# Tuning a nanobody against a PepSY-like domain

The surface covered by this nanobody took in the end of a helix, the loop after it, neighbouring strands and further loops, mixing aromatic and aliphatic side chains with charged ones. It belonged to a putative beta-lactamase-inhibitor-like PepSY-like domain-containing protein from Chitinophagaceae. All structures and outcomes here were predicted by a model, and none came from an experiment.

Target sequence: MKYVFSFVLSFIVVSFSAKAQQLFSVPDIVKQTFDKQYPDAQDLKWTNGLDNHAVRFTLGERKLKANYAPKGDWISTEEQVKMETLPEVVQEGFKNSKYKDWAVKDVVAVTKPRENANEYFIIVQKSAINKKKLVFDVKGRLYEELISL

Starting nanobody: QVQLQESGGGTVQPGGSLKLSCSAAPESFSSIYNMGWFRQAPGQEREFVAGINLNLGITYYADSVKGRFTISRDNAMNAVYLQMNSVKAEDTAVYYCAAATEYITVRKAENVDYWGQGTQVTVSS

Backbone model:
Amino acid sequence: MKYVFSFVLSFIVVSFSAKAQQLFSVPDIVKQTFDKQYPDAQDLKWTNGLDNHAVRFTLGERKLKANYAPKGDWISTEEQVKMETLPEVVQEGFKNSKYKDWAVKDVVAVTKPRENANEYFIIVQKSAINKKKLVFDVKGRLYEELISL
Amino acid sequence: QVQLQESGGGTVQPGGSLKLSCSAAPESFSSIYNMGWFRQAPGQEREFVAGINLNLGITYYADSVKGRFTISRDNAMNAVYLQMNSVKAEDTAVYYCAAATEYITVRKAENVDYWGQGTQVTVSS
């Protein structure tokens, strides 16, 4: 009986469905890099684009998002944090800004491969439709102000 | 060339506690992304114990020590610590500080760039 290809084709179709899902998902090198960086991560939610792959995850109560290039290079890891955990110079930079009396809605620490490129986001709100993302560098300098939706 | 200075080894009774420390020079410490401990009992391969990501303070543990051991960092002292609680006879080993200059964890010995000289921990009655 030499129609094993028909039976193998049925198995191949099932295997193709599983492999096709793998081929249209996060690249293996990105998953491997993430697993090596954050082996205890839970609640994984991937977002895949043409030029990047991001994963939201938790470590206990910590809420994080790691960003990777398609070839697996780690770009950054963002973490929701409290204002008091930021470097003191960043806290002072905010207190000296024109936004010091706006309501603070969120604080994000952005860790990068080079520590001197780290960034800190402070999301502030004046009204329901007036929300800003403030970007601070490691020296506490506010160098970018973005409209936040 | 990173040189790791371990301390804190010794003899402890079963159920007792011991604290290990590992430090590096300030210049070396700033280039290290992950630190941790491995251990080696006689006739066995060196096995992972605990590690920490120095930038984010993320800790990770071997299943055999989870809940009993706690790794922490002190970036001001350029050091990491292993608090060993509820120790068991099978925790007897030489403990090696491990450091990596890559952002990859130290869960596998092949990812470790620098080793300490080792400190003996003995759990005995």

Residues are numbered sequentially along each chain, not by an antibody scheme. Every swap was made in the binder, and each design was compared with the parent sequence, meaning the best one up to that point.

## 1. Y103L

The CDR3 swap Y103L gave a far poorer predicted binder. The tyrosine had rested against target T33, Q37 and W74, and with leucine the model found no reliable binding position. This patch may prefer a broad aromatic ring to a smaller, branched side chain.

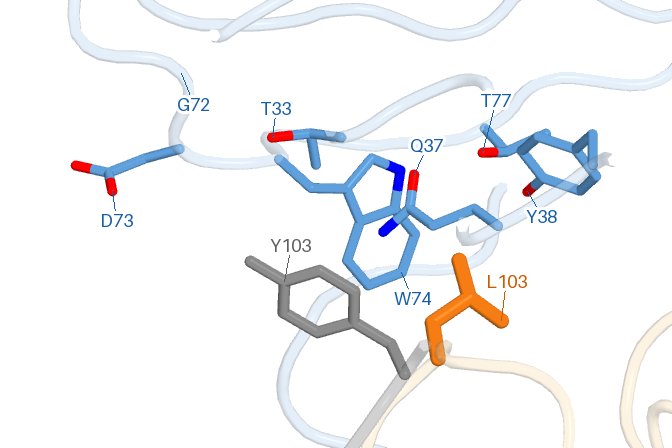
Y103L is shown with the old side chain in gray, the new one in orange, and target residues including T33, Q37 and W74 in blue. Dashes in these pictures mark polar contacts in a single prediction; a bond that most other predictions lack is treated as absent in the text.

## 2. T105E

With T105E in CDR3, the modelled interaction was essentially unchanged, and the parent sequence stayed. Glutamate still lay against target P39, but the backbone hydrogen bond to target K36 disappeared and a negative charge arrived near target D40. These contacts did not explain why the swap cost so little.

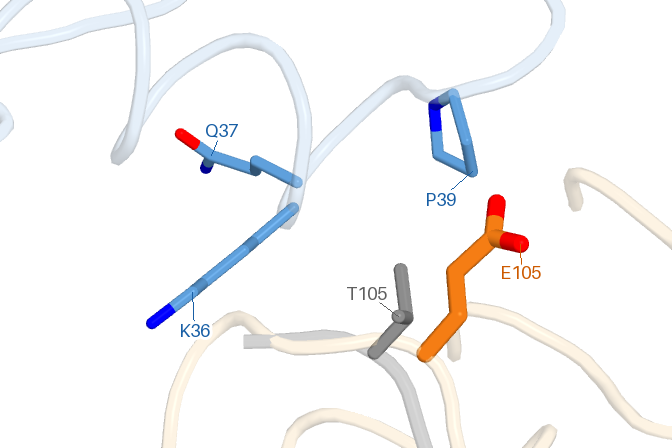
T105E is shown beside target K36, Q37 and P39.

## 3. L56P and I58T

Pairing L56P with I58T in CDR2 made the modelled interaction much weaker, leaving no dependable complex. Binder L56 had nestled against target Y38, T77 and T111 while its backbone hydrogen-bonded to target R62, and binder I58 had touched target Y38 and L59. Proline restricts the backbone and threonine offers less nonpolar surface, so either could have been responsible.

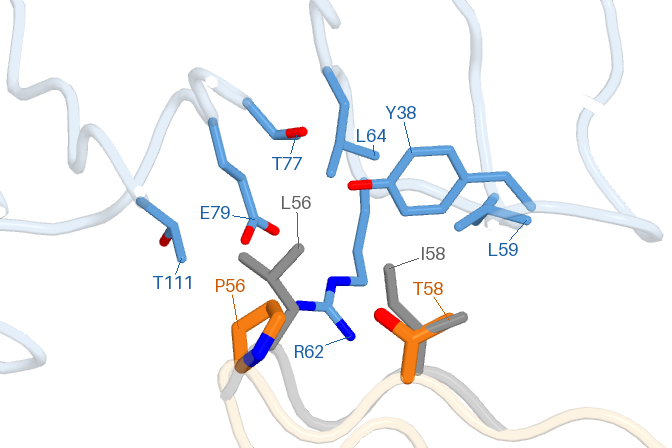
L56P and I58T are overlaid on the parent's pose near target Y38, L59, R62 and T111.

## 4. I104V and K108R

The CDR3 swaps I104V and K108R produced a much poorer predicted binder, whose placement was uncertain. Binder I104 had leaned on target K36, whereas binder K108 had made no lasting contact. Both swaps were chemically mild, and the contacts offered no clear reason for so large a loss.

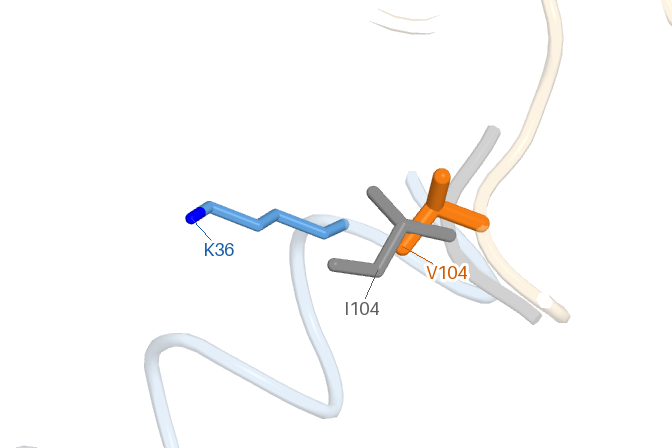
I104V is shown next to target K36.

## 5. T105S

T105S strengthened the modelled interaction and entered the parent sequence. Serine kept the backbone pairing with target K36 and the contact with target P39, and it added a hydrogen bond to the K36 backbone. Without threonine's methyl group, the hydroxyl may have turned more freely toward its partner.

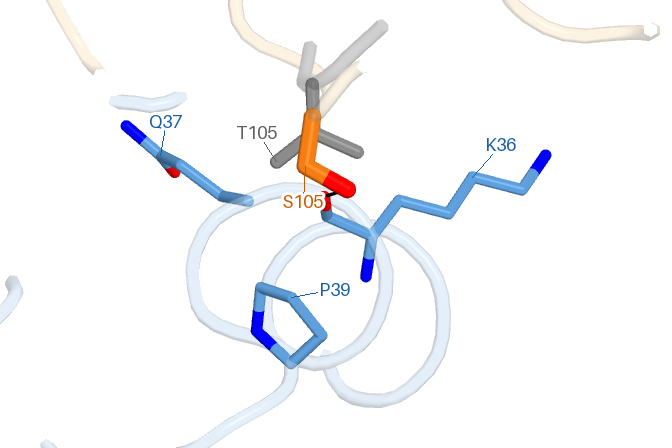
T105S appears alongside target K36, Q37 and P39.

## 6. Y103R and I104F

After Y103R and I104F, the modelled interaction was far weaker. Binder Y103 had met target Q37, W74 and P113, and binder I104 had met target K36, but the variant could not be docked convincingly. Losing the ring at 103 echoed design 1, although extra bulk at 104 might also have mattered.

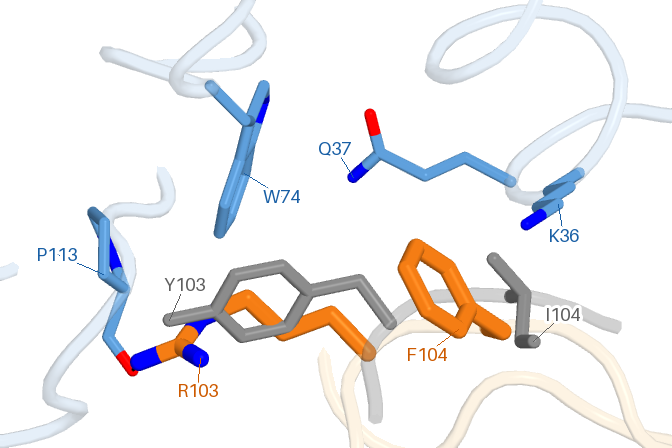
Y103R and I104F are shown with target K36, Q37, W74 and P113.

## 7. Y60F and S105D

Combining Y60F in CDR2 with S105D gave a far poorer predicted binder with no trustworthy orientation. Binder Y60 had only grazed target D40, while binder S105 had bonded to the backbone of target K36. Aspartate cannot donate a hydrogen bond as serine's hydroxyl does, but glutamate had been tolerated here, so neither charge nor S105D alone could be blamed.

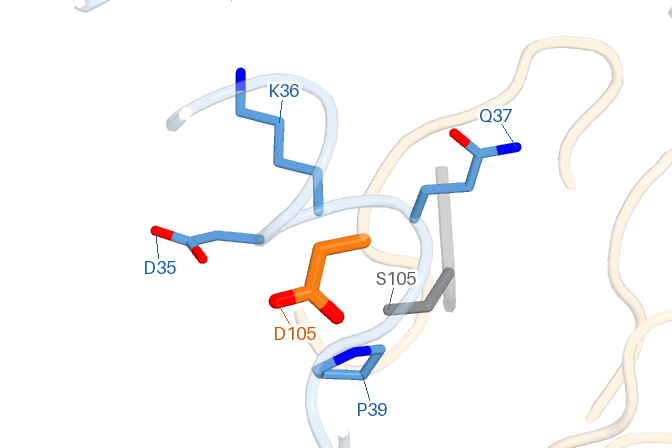
S105D is overlaid on the parent's pose beside target D35, K36, Q37 and P39.

## 8. L56Q and I58M

L56Q with I58M weakened the modelled interaction sharply, and no well-defined complex emerged. The original leucine and isoleucine had both covered target Y38. A polar glutamine and a more flexible methionine may have fitted that patch less well, though their effects were not separated.

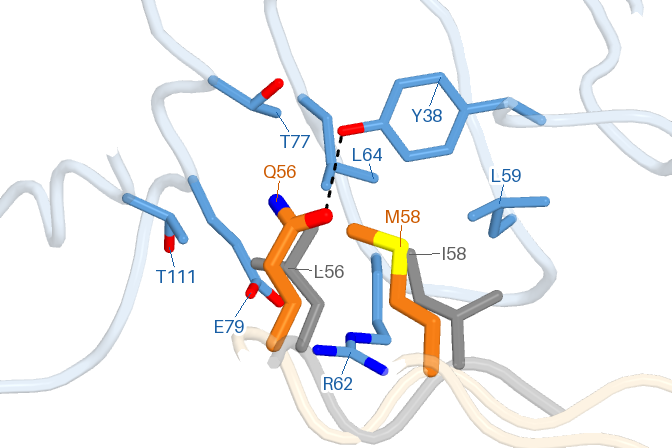
L56Q and I58M appear near target Y38, L59, R62 and T111.

## 9. F29G

The CDR1 swap F29G left predicted binding about where it was and was not kept. Neither residue touched the target consistently, which probably explained why a whole ring could be removed with so little effect.

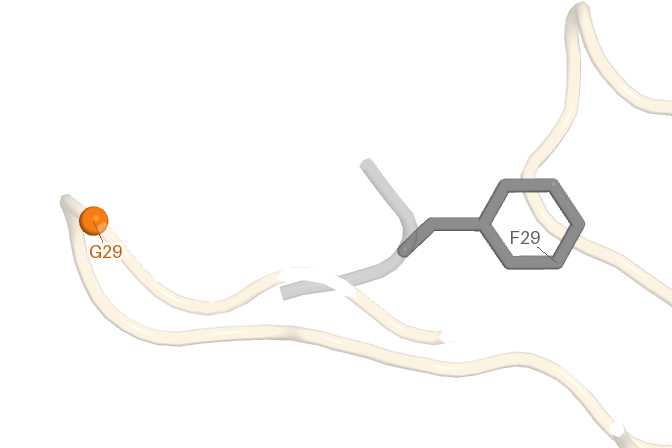
F29G is shown with the old binder overlaid on the new pose and no target residue close enough to draw.

## 10. N55A

N55A in CDR2 yielded a better predicted binder, which became the parent sequence. Asparagine had pressed against target T111, whereas alanine only brushed it. No new contact explained the gain, though there may have been a benefit in removing a polar amide that lacked a hydrogen-bonding partner on the target.

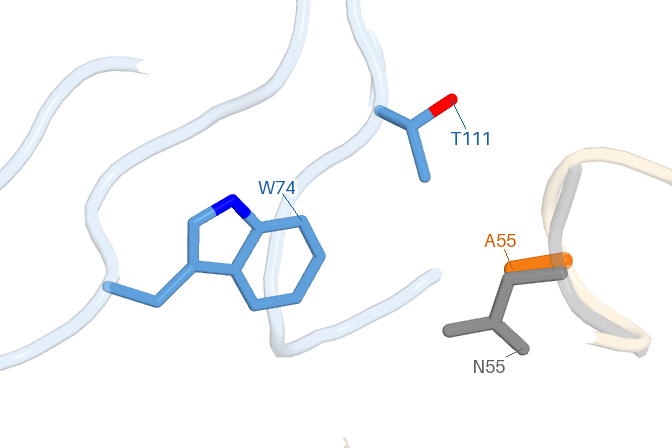
N55A is shown near target W74 and T111.

## 11. S31R, Y103F and I104V

With S31R, Y103F and I104V, the modelled interaction grew stronger, and all three were carried forward. In CDR1, R31 made a backbone hydrogen bond to target R114, where serine had made no steady contact. Binder F103 kept a ring against target Q37 and W74, traded target T33 for Y38, and bonded to Q37 through its backbone. Binder V104 still lay on target K36.

Elsewhere, binder Y33 shifted its hydrogen bond from target P113 to R114, while binder L56 lost target T77 and binder I58 lost target Y38. No single swap could take the credit, but valine at 104 was evidently acceptable in this setting, despite design 4.

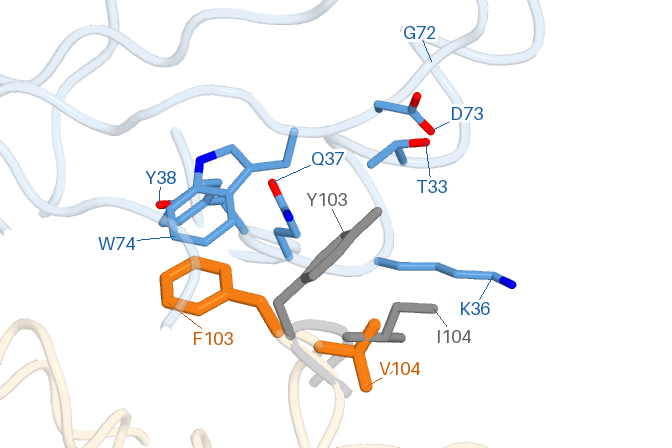
Y103F and I104V are shown with target K36, Q37, Y38 and W74.

## 12. S30D and L56E

S30D and L56E together made a much poorer predicted binder. Binder position 30 lost its faint contact with target R114. Binder E56 kept leucine's contacts and even hydrogen-bonded to target Y38, but binder Y33 let go of target R114 and binder F103 lost its bond to target Q37. Partly burying a carboxylate is costly, so either that or the lost bonds may have outweighed the packing gained elsewhere.

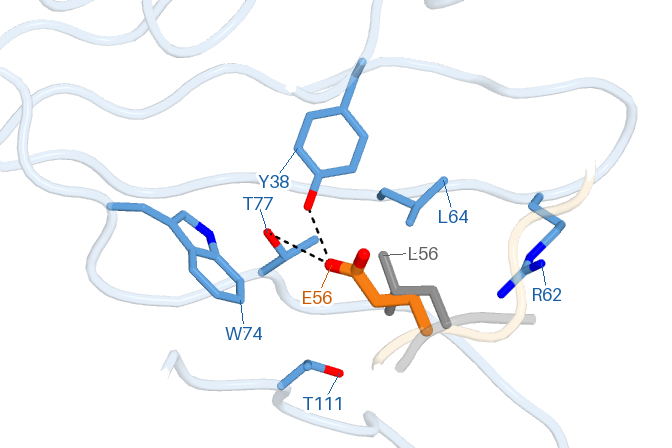
L56E appears among target Y38, R62, T77 and T111.

## 13. Y33W and R107H

Y33W and R107H made the modelled interaction stronger, and both joined the parent sequence. In CDR1, tryptophan gave up tyrosine's hydrogen bond but stayed against target R114, where a larger ring could suit the arginine. In CDR3, histidine exchanged a salt bridge with target D40 for packing against target P39.

Binder I58 regained target Y38 as binder F103 left it, and the hydroxyl of binder S105 re-formed a bond to target K36 that had lapsed. Either swap could have driven the gain.

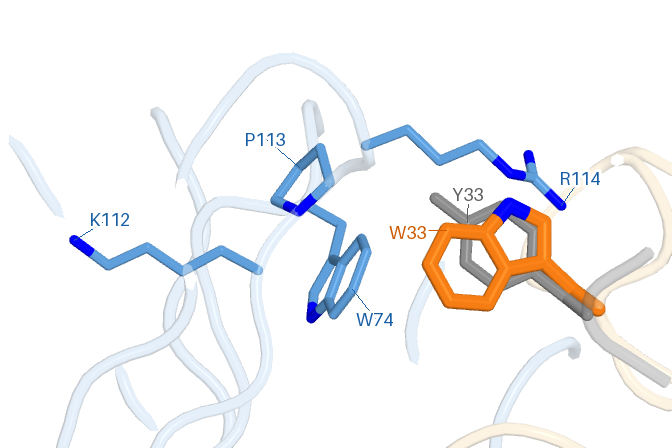
Y33W is shown beside target W74, K112, P113 and R114.

## 14. L56V

On its own, L56V gave a far poorer predicted binder that the model could not place with confidence. Leucine had spanned target Y38 and T111, with its backbone bonded to target R62. Valine is also nonpolar, but it is shorter and branches closer to the backbone, which suggested that reach and shape mattered here.

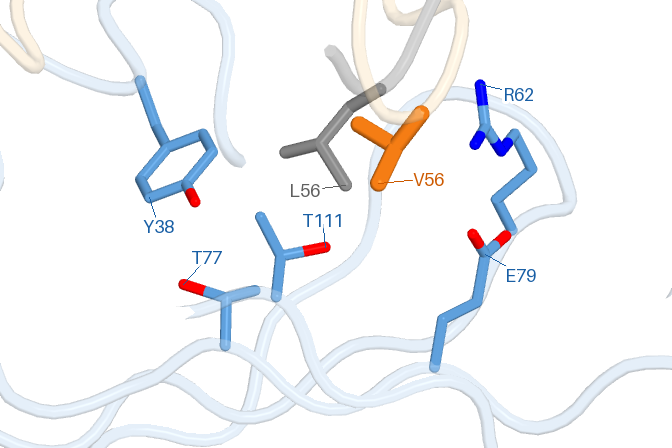
L56V is shown near target Y38, R62, T77 and T111.

## 15. F103L, V104G and S105T

The modelled interaction became weaker with F103L, V104G and S105T. Binder L103 still touched target Q37 and W74 but lost its backbone bond. Binder G104 scarcely reached target K36, and binder T105 lacked serine's extra bond to it. Binder S30, R31 and W33 also released target R114. The loss fitted designs 1 and 5 but could not be assigned to one swap.

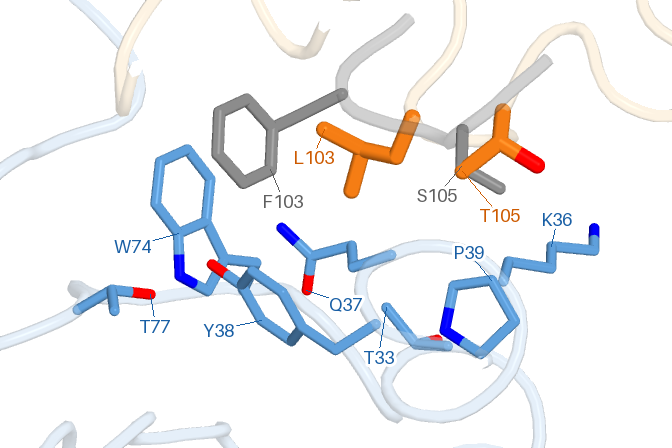
F103L and S105T appear with target K36, Q37, P39 and W74.

## What this target wants from a binder

The best sequence was design 13, a far better predicted binder than the start. It carried S31R, Y33W, N55A, Y103F, I104V, T105S and R107H, and its interface was modelled with confidence.

Final nanobody: QVQLQESGGGTVQPGGSLKLSCSAAPESFSRIWNMGWFRQAPGQEREFVAGINLALGITYYADSVKGRFTISRDNAMNAVYLQMNSVKAEDTAVYYCAAATEFVSVHKAENVDYWGQGTQVTVSS

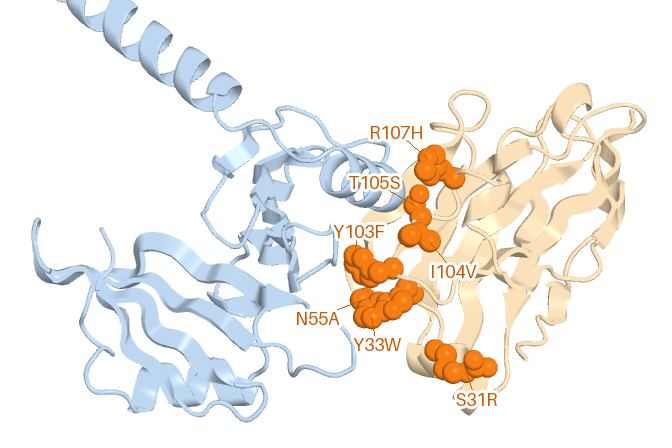
The final complex shows the target in pale blue and the binder in pale orange, with side chains that differ from the start as orange spheres.

In CDR2, the predictions favored leucine at 56 and isoleucine at 58 over target Y38, backbone bonds from 56 and 57 to target R62, and a small alanine at 55. In CDR3, they favored an aromatic ring at 103 against target Q37 and W74, an aliphatic side chain at 104 on target K36, and serine at 105 bonding to the K36 backbone. Binder W33 on target R114 and binder H107 on target P39 were favored as a pair, and the backbones of binder 30 and 31 also held R114.

The clearest things to avoid were replacing L56 and removing the ring at 103. Swaps at 58, aspartate at 30 or 105, Y60F, K108R, and phenylalanine or glycine at 104 deserved caution, although each fared poorly only alongside other swaps.